The target is bL21, a protein of the bacterial large ribosomal subunit. The site is a set of beta strands and adjoining loops, where hydrophobic side chains lie among polar and charged ones.

Target sequence: MYAVIVSGGKQHRVKEGETLKLEKLEVETGGSVEFDRVLLVANGDDVKVGAPVVEGAKVTAEVVSHGRHDKVNIIKFRRRKHHMKRQGHRQWFTEVKITGIQG

Starting nanobody: EVQLVESGGGLVQPGGSLRLSCAASGFTFNYYNMSWVRQAPGKGLEWVATINHNGRDAYYVDSVKGRFTISRDNAKKSLYLQMNSLRAEDTAVYYCARETIVFHDDDRPEEKYHRGQGTLVTVSS

Computed backbone of the complex, before any changes:
């Protein structure tokens, strides 16, 4: 069984028990989260497709950690030396563990 | 609808023990982390403890560490708080709580907070 959710403007295929990295969520580590923007729920051959979302479906998760993606530092040093704006800042992510799919 | 019903409160002497229970219904219990919060007379809500969805990780406010134990039974859809070595400052109404942050289409999070009616714990010397 899997679902497709939207987070950070991107679609994510998720399964219960899976850990995945999402665009930053403003939720403390250990917090419970719920995604009610579910585009698809598949249980074997039984597939529910949203129009645009699957009514009543949701995906629950808990926040495991927050972190930053690594970047190429050469571009960052060059921009600092030349008083460039904050281009090249690191992007934050939130790691979540899927606790359930309801749909 | 989400329903949370606390029980097990009462009057106890300092140094005594109580076990609080919470019966949950109207949602898939093992999908959510669960918490105990309390409100002392004339005070705001204080977070006490949280246990994760599968019961393997628990977190406590410093003032209760080593004295209180949060647990859950997912088969019975129940949350528990074992309170030992009780003190006068533990006097409060204790609430079973489910707090969830919901992410919608516009990515603005909505905080949803569910708690029961509470159970009164009085620690009297």
């Amino acid at each position: 069984m899997y679902a497709v959710i939207v987070s950070g403007g991107k679609q994510h295929r998720v399964k219960e028990g899976e850990t995945l990295k999402l665009e930053k969520l403003e939720v403390e580590t250990g917090g419970s989260v719920e995604f009610d923007r579910v585009l698809l729920v598949a249980n074997g051959d039984d597939v529910k497709v949203g129009a645009p979302v699957v009514e009543g479906a949701k995906v629950t998760a808990e926040v495991v950690s927050h972190g930053r993606h690594d970047k190429v530092n050469i571009i960052k040093f060059r921009r600092r030396k030349h008083h460039m704006k904050r281009q090249g800042h690191r992007q934050w992510f939130t790691e979540v563990k899927i606790t359930g799919i309801q749909g | 609808e989400v329903q949370l019903v606390e029980s097990g409160g009462g009057l106890v002497q300092p140094g005594g023990s109580l076990r609080l229970s919470c019966a949950a219904s109207g949602f898939t219990f093992n999908y959510y982390n669960m918490s105990w919060v309390r409100q002392a007379p004339g005070k705001g809500l204080e977070w006490v403890a949280t246990i994760n969805h599968n019961g393997r990780d628990a977190y406590y406010v410093d003032s209760v560490k080593g004295r209180f134990t949060i647990s859950r039974d997912n088969a019975k859809k129940s949350l528990y708080l074992q309170m030992n070595s009780l003190r006068a400052e533990d006097t409060a109404v204790y609430y079973c709580a489910r707090e969830t942050i919901v992410f919608h289409d516009d990515d603005r999070p909505e905080e949803k907070y569910h708690r029961g009616q509470g159970t009164l714990v009085t620690v009297s010397s």

All structures and binding outcomes here are computed predictions, not laboratory measurements. Numbering is sequential along each chain, not an antibody scheme. Every change is to the binder, and each mutant is compared with the baseline, the best design so far.

## Mutant 1: positions 31 and 33

Changing Tyr31 to His and Asn33 to Ala in the CDR1 loop makes predicted binding much weaker. In the baseline, Tyr31 rests on target Thr60, Thr99 and Gly100, and Asn33 hydrogen bonds to target Gly30's backbone. The mutant cannot be placed reliably, so either change could be responsible.

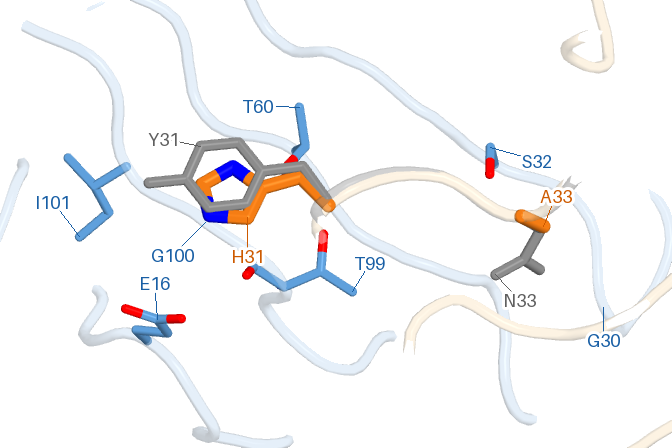
Tyr31 to His and Asn33 to Ala overlaid on the baseline pose, with old side chains gray, new ones orange and target residues, including Gly30 and Thr99, blue. Only one of the repeated predictions is pictured each time, with dashes for its possible hydrogen bonds; the description keeps to bonds found in a majority of the models.

## Mutant 2: positions 28 and 31

With Thr28 to His and Tyr31 to Leu, computed binding goes down sharply. Binder Thr28 only grazes target Gln102, making the lost tyrosine ring the likelier cause, though no dependable pose confirms this.

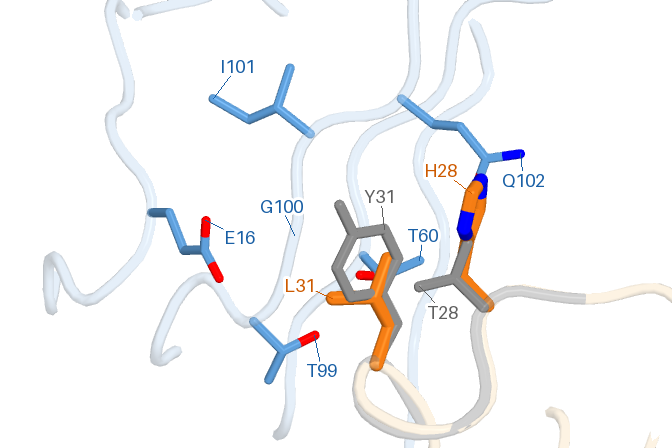
Thr28 to His and Tyr31 to Leu on the baseline pose, near target Thr99 and Gln102.

## Mutant 3: positions 31 and 104

Tyr31 to Val with His104 to Lys is predicted to be very damaging. Valine may be too short to replace the ring, and lysine may not preserve the hydrogen bond from CDR3's His104 to target Asp36. The new contacts are uncertain.

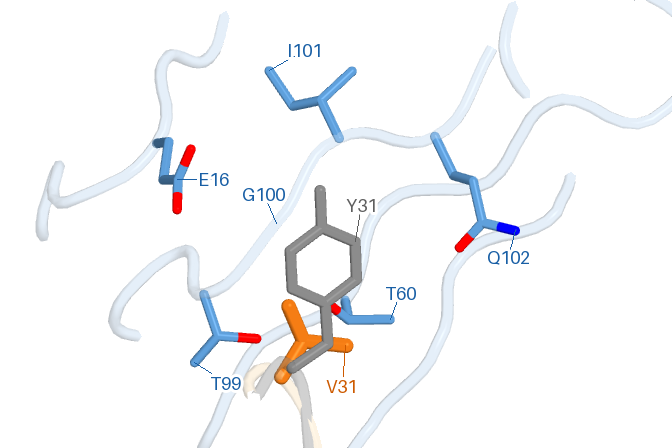
Tyr31 to Val on the baseline pose, near target Thr60 and Thr99.

## Mutant 4: positions 105 and 107

Changing Asp105 to Pro and Asp107 to Pro in CDR3 greatly decreases predicted affinity. Both aspartates form salt bridges with target Arg37. Prolines remove those charges and restrict the backbone, and without a reliable pose the two effects cannot be separated.

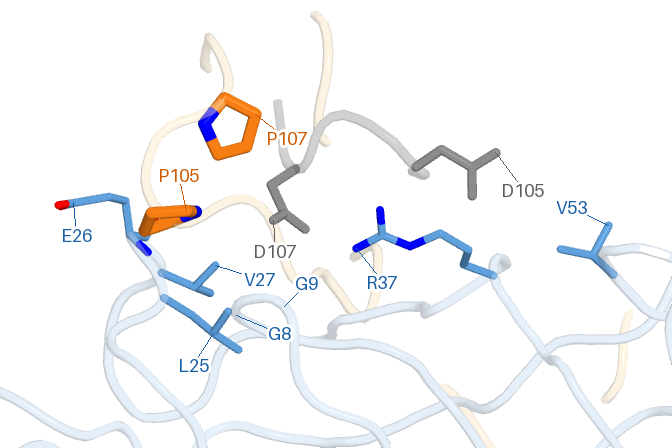
Asp105 to Pro and Asp107 to Pro on the baseline pose, near target Arg37.

## Mutant 5: positions 52 and 103

Asn52 to Pro in CDR2 and Phe103 to Val in CDR3 give weaker predicted binding. Asn52 hardly reaches the target, whereas Phe103 covers a hydrophobic patch of target Leu25, Val27, Val33 and Phe35. Valine probably covers less, though the mutant's pose is uncertain.

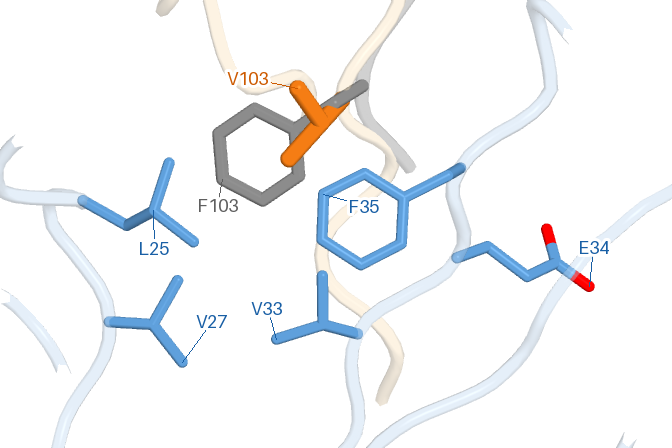
Phe103 to Val beside target Leu25, Val27, Val33 and Phe35.

## Mutant 6: positions 28 and 102

After Thr28 to Gln and Val102 to Met, predicted binding is far weaker. Binder Val102 lies against target Glu34, within a stretch of CDR3 that pairs with the target's strand. Valine may favor that extended shape, but there is no trustworthy pose to explain the drop.

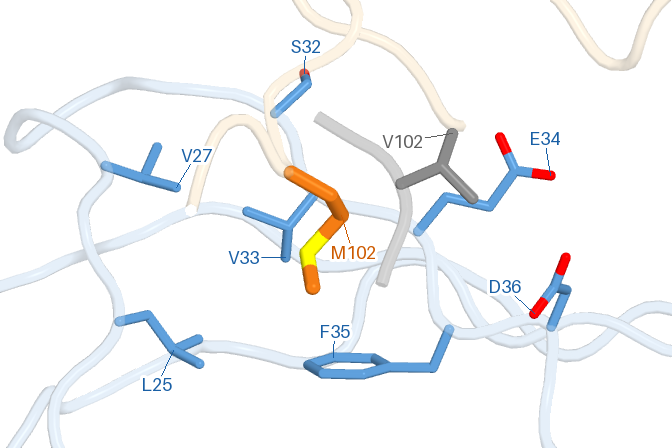
Val102 to Met on the baseline pose, near target Glu34 and Asp36.

## Mutant 7: positions 53 and 111

His53 to Tyr with Glu111 to Arg is predicted to be advantageous, and both enter the baseline. In CDR2, tyrosine trades a hydrogen bond to target Glu62 for packing against it, while still touching target Thr99. Neither residue at binder position 111 makes a steady contact, although positive charge may suit this acidic site.

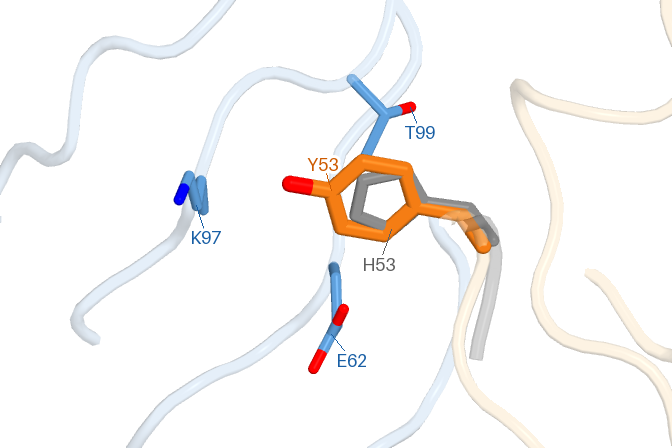
His53 to Tyr beside target Glu62, Lys97 and Thr99.

## Mutant 8: positions 33 and 101

With Asn33 to Ser and Ile101 to Val, computed binding goes up, and both are kept. Binder Ser33 retains the hydrogen bonds to target Gly30 and Ser32 but no longer touches Glu62. Binder Val101 still meets target Val27 and pairs with the strand. Elsewhere, binder Arg111 gains a hydrogen bond to target Glu26's backbone and a salt bridge to target Glu28, which may contribute.

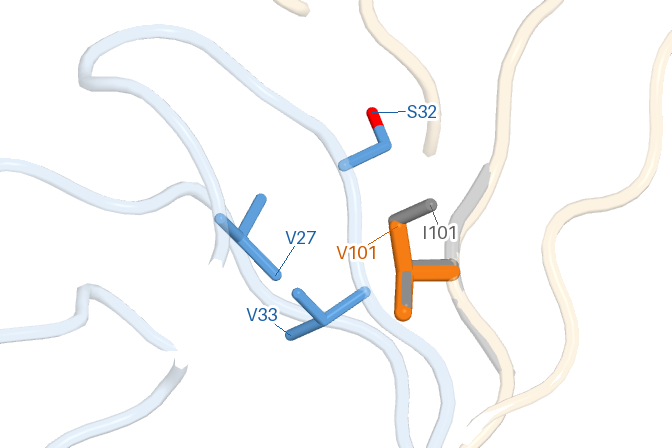
Ile101 to Val beside target Val27, Ser32 and Val33.

## Mutant 9: positions 100 and 101

Thr100 to Glu and Val101 to Asn decrease predicted affinity steeply. Threonine's packing on target Ser32, Val33 and Glu34 gives way to a negative charge near Glu34, probably a repulsive one. Asparagine keeps the backbone pairing but sets a polar group against target Val27. Binder Arg111 also loses both its contacts.

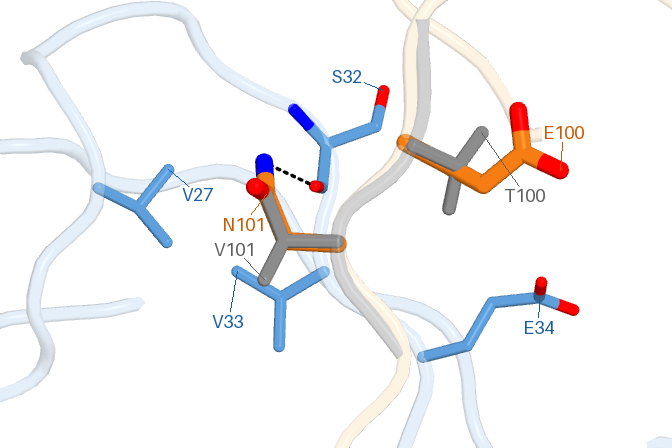
Thr100 to Glu and Val101 to Asn beside target Val27 and Glu34.

## Mutant 10: positions 28 and 32

Changing Thr28 to His and Tyr32 to Trp makes predicted binding weaker. Histidine preserves the hydrogen bond that Thr28 now makes to target Gln102. Tryptophan still packs but loses tyrosine's hydrogen bonds to target Glu34 and Lys58, suggesting that the hydroxyl matters.

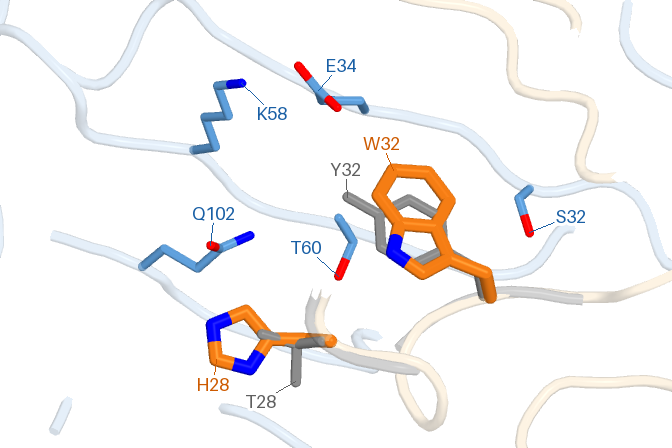
Thr28 to His and Tyr32 to Trp beside target Glu34, Lys58 and Gln102.

## Mutant 11: positions 32 and 104

Tyr32 to His with His104 to Lys is predicted to be strongly damaging. His32 loses the bonds to target Glu34 and Lys58 and only skims the surface. Lys104, despite its complementary charge, hardly touches target Asp36, where histidine both packs and hydrogen bonds.

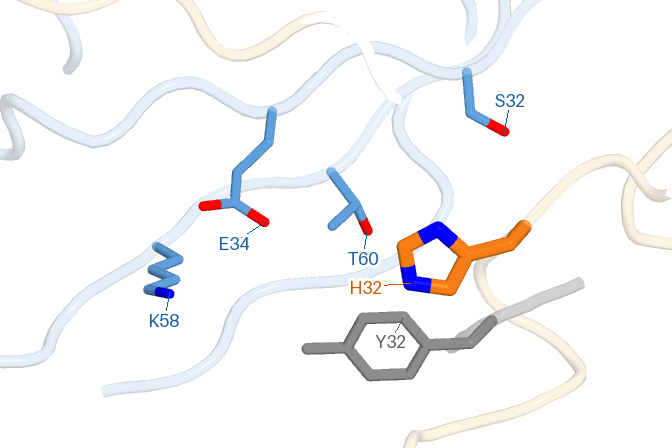
Tyr32 to His beside target Glu34, Lys58 and Thr60.

## Mutant 12: positions 33 and 103

Ser33 to Ile and Phe103 to Val send computed binding far down. Isoleucine adds packing but gives up serine's hydrogen bonds. Valine loses contact with target Val27 and Val33, along with the backbone bond to target Asp36. Both losses plausibly loosen the hold on the strand.

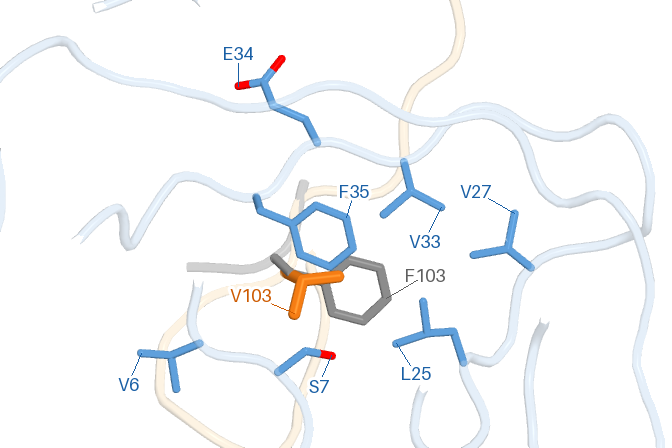
Phe103 to Val beside target Leu25, Val27, Val33 and Phe35.

## Mutant 13: positions 100 and 103

With Thr100 to Val and Phe103 to Tyr, predicted affinity increases, and this becomes the baseline. Valine, shaped like threonine but nonpolar, keeps the same packing. Tyrosine leaves target Val27 but stays on the rest of the hydrophobic patch and adds a hydrogen bond to target Glu26's backbone. That bond may help, though neither change is tested alone.

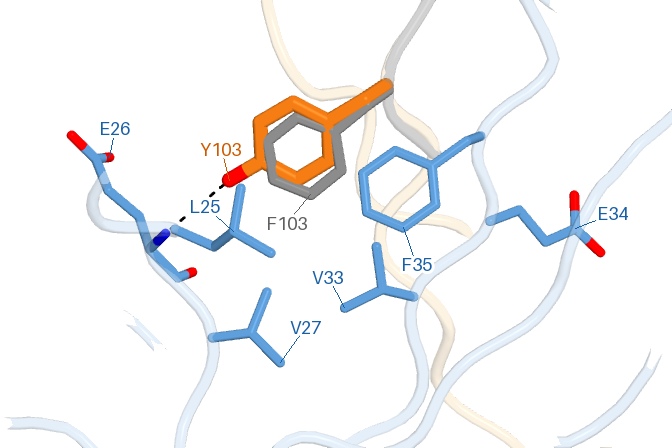
Phe103 to Tyr beside target Leu25, Glu26 and Phe35.

## Mutant 14: positions 100 and 101

Val100 to Gln and Val101 to Tyr leave predicted binding much weaker. Glutamine loses contact with target Val33, and binder Arg111 loses its bond to target Glu26, but tyrosine keeps valine's contacts. These modest differences do not fully explain the drop.

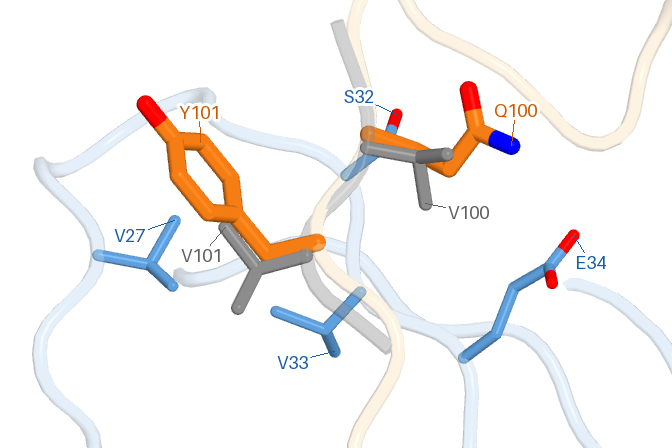
Val100 to Gln and Val101 to Tyr beside target Val27 and Val33.

## Mutant 15: positions 103 and 105

After Tyr103 to Glu and Asp105 to Gln, computed binding goes down. Glutamate brings a probably unwelcome charge to the hydrophobic patch and loses the contacts with target Glu26, Val33 and Asp36. Gln105 settles against target Val6 and Arg37, the latter only brushed by Asp105 in this baseline, but apparently does not compensate.

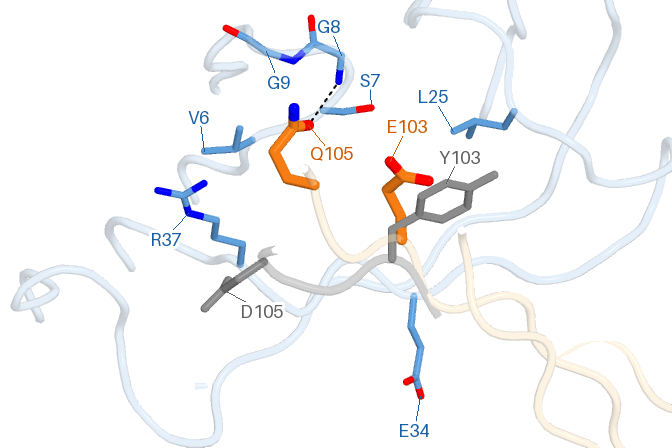
Tyr103 to Glu and Asp105 to Gln beside target Val6, Leu25 and Arg37.

## Mutant 16: positions 31 and 32

Tyr31 to Ser with Tyr32 to Glu is predicted to be damaging. Serine adds a hydrogen bond to target Thr99's backbone but no longer reaches target Gly100 or Gln102. Glutamate loses tyrosine's hydrogen bonds and sits near target Glu34, where the like charges probably repel.

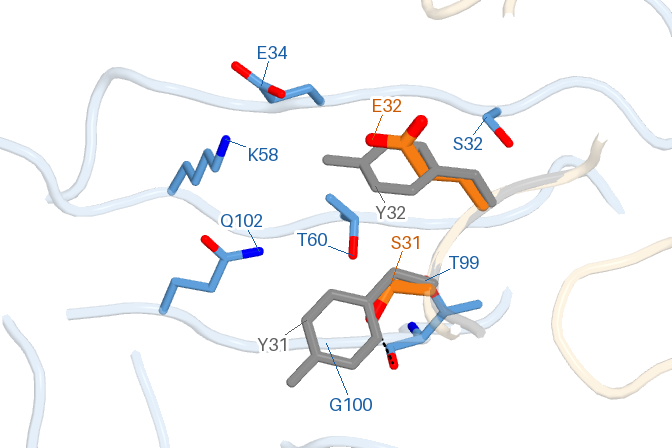
Tyr31 to Ser and Tyr32 to Glu beside target Glu34, Lys58 and Thr99.

## Mutant 17: positions 33 and 59

Changing Ser33 to His and Tyr59 to His greatly decreases predicted affinity. His33 keeps the bond to target Gly30 and gains one to Glu62, but loses the backbone bond to target Ser32. In CDR2, His59 gives up tyrosine's contact with target Gly30. Binder Tyr31 and Tyr32 also lose some packing, perhaps because their bulkier neighbor shifts CDR1.

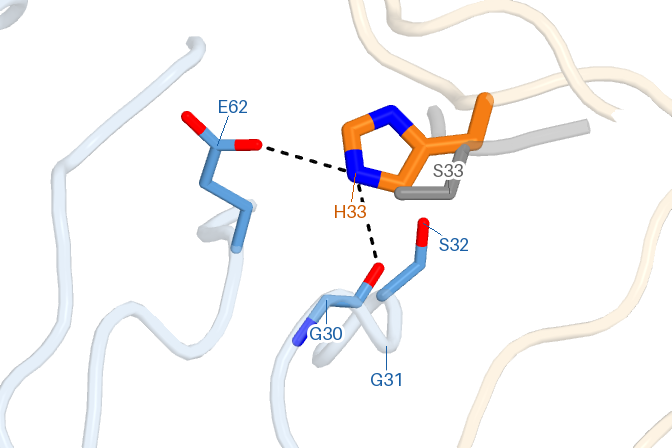
Ser33 to His beside target Gly30, Ser32 and Glu62.

## What the predictions favor

Mutant 13 is the best design overall, with much stronger predicted binding than the start. It carries Asn33 to Ser, His53 to Tyr, Thr100 to Val, Ile101 to Val, Phe103 to Tyr and Glu111 to Arg.

Final sequence: EVQLVESGGGLVQPGGSLRLSCAASGFTFNYYSMSWVRQAPGKGLEWVATINYNGRDAYYVDSVKGRFTISRDNAKKSLYLQMNSLRAEDTAVYYCAREVVVYHDDDRPERKYHRGQGTLVTVSS

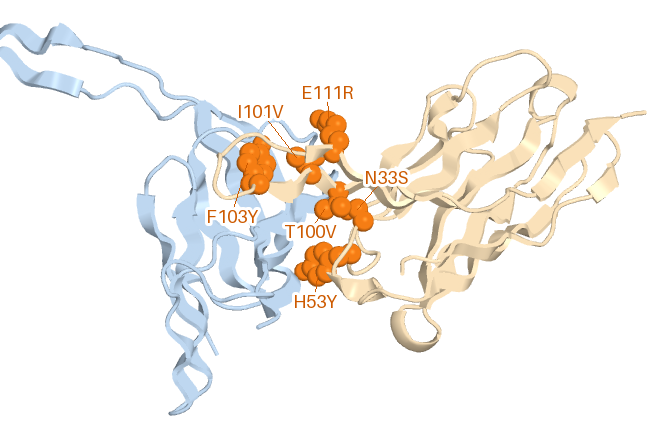
The final complex, with the target pale blue, the binder pale orange and the changed side chains as orange spheres.

Because the changes come in pairs, preferences at single positions are inferences. The predictions favor a CDR3 whose backbone pairs, through positions 101 and 103, with target Ser32, Glu34 and Asp36. Compact valines suit binder positions 100 to 102. Position 103 wants an aromatic ring on the hydrophobic patch, preferably tyrosine, and 104 a histidine against target Asp36.

In CDR1, they favor tyrosine at 31 for broad packing, tyrosine at 32 for hydrogen bonds to target Glu34 and Lys58, and a small polar residue at 33. Binder Tyr53 and Arg111 are favored together. They argue against negative charge near target Glu34 or on the hydrophobic patch, bulky side chains at binder positions 33, 100 and 101, paired prolines at 105 and 107, and giving up the rings at 31, 32 or 103.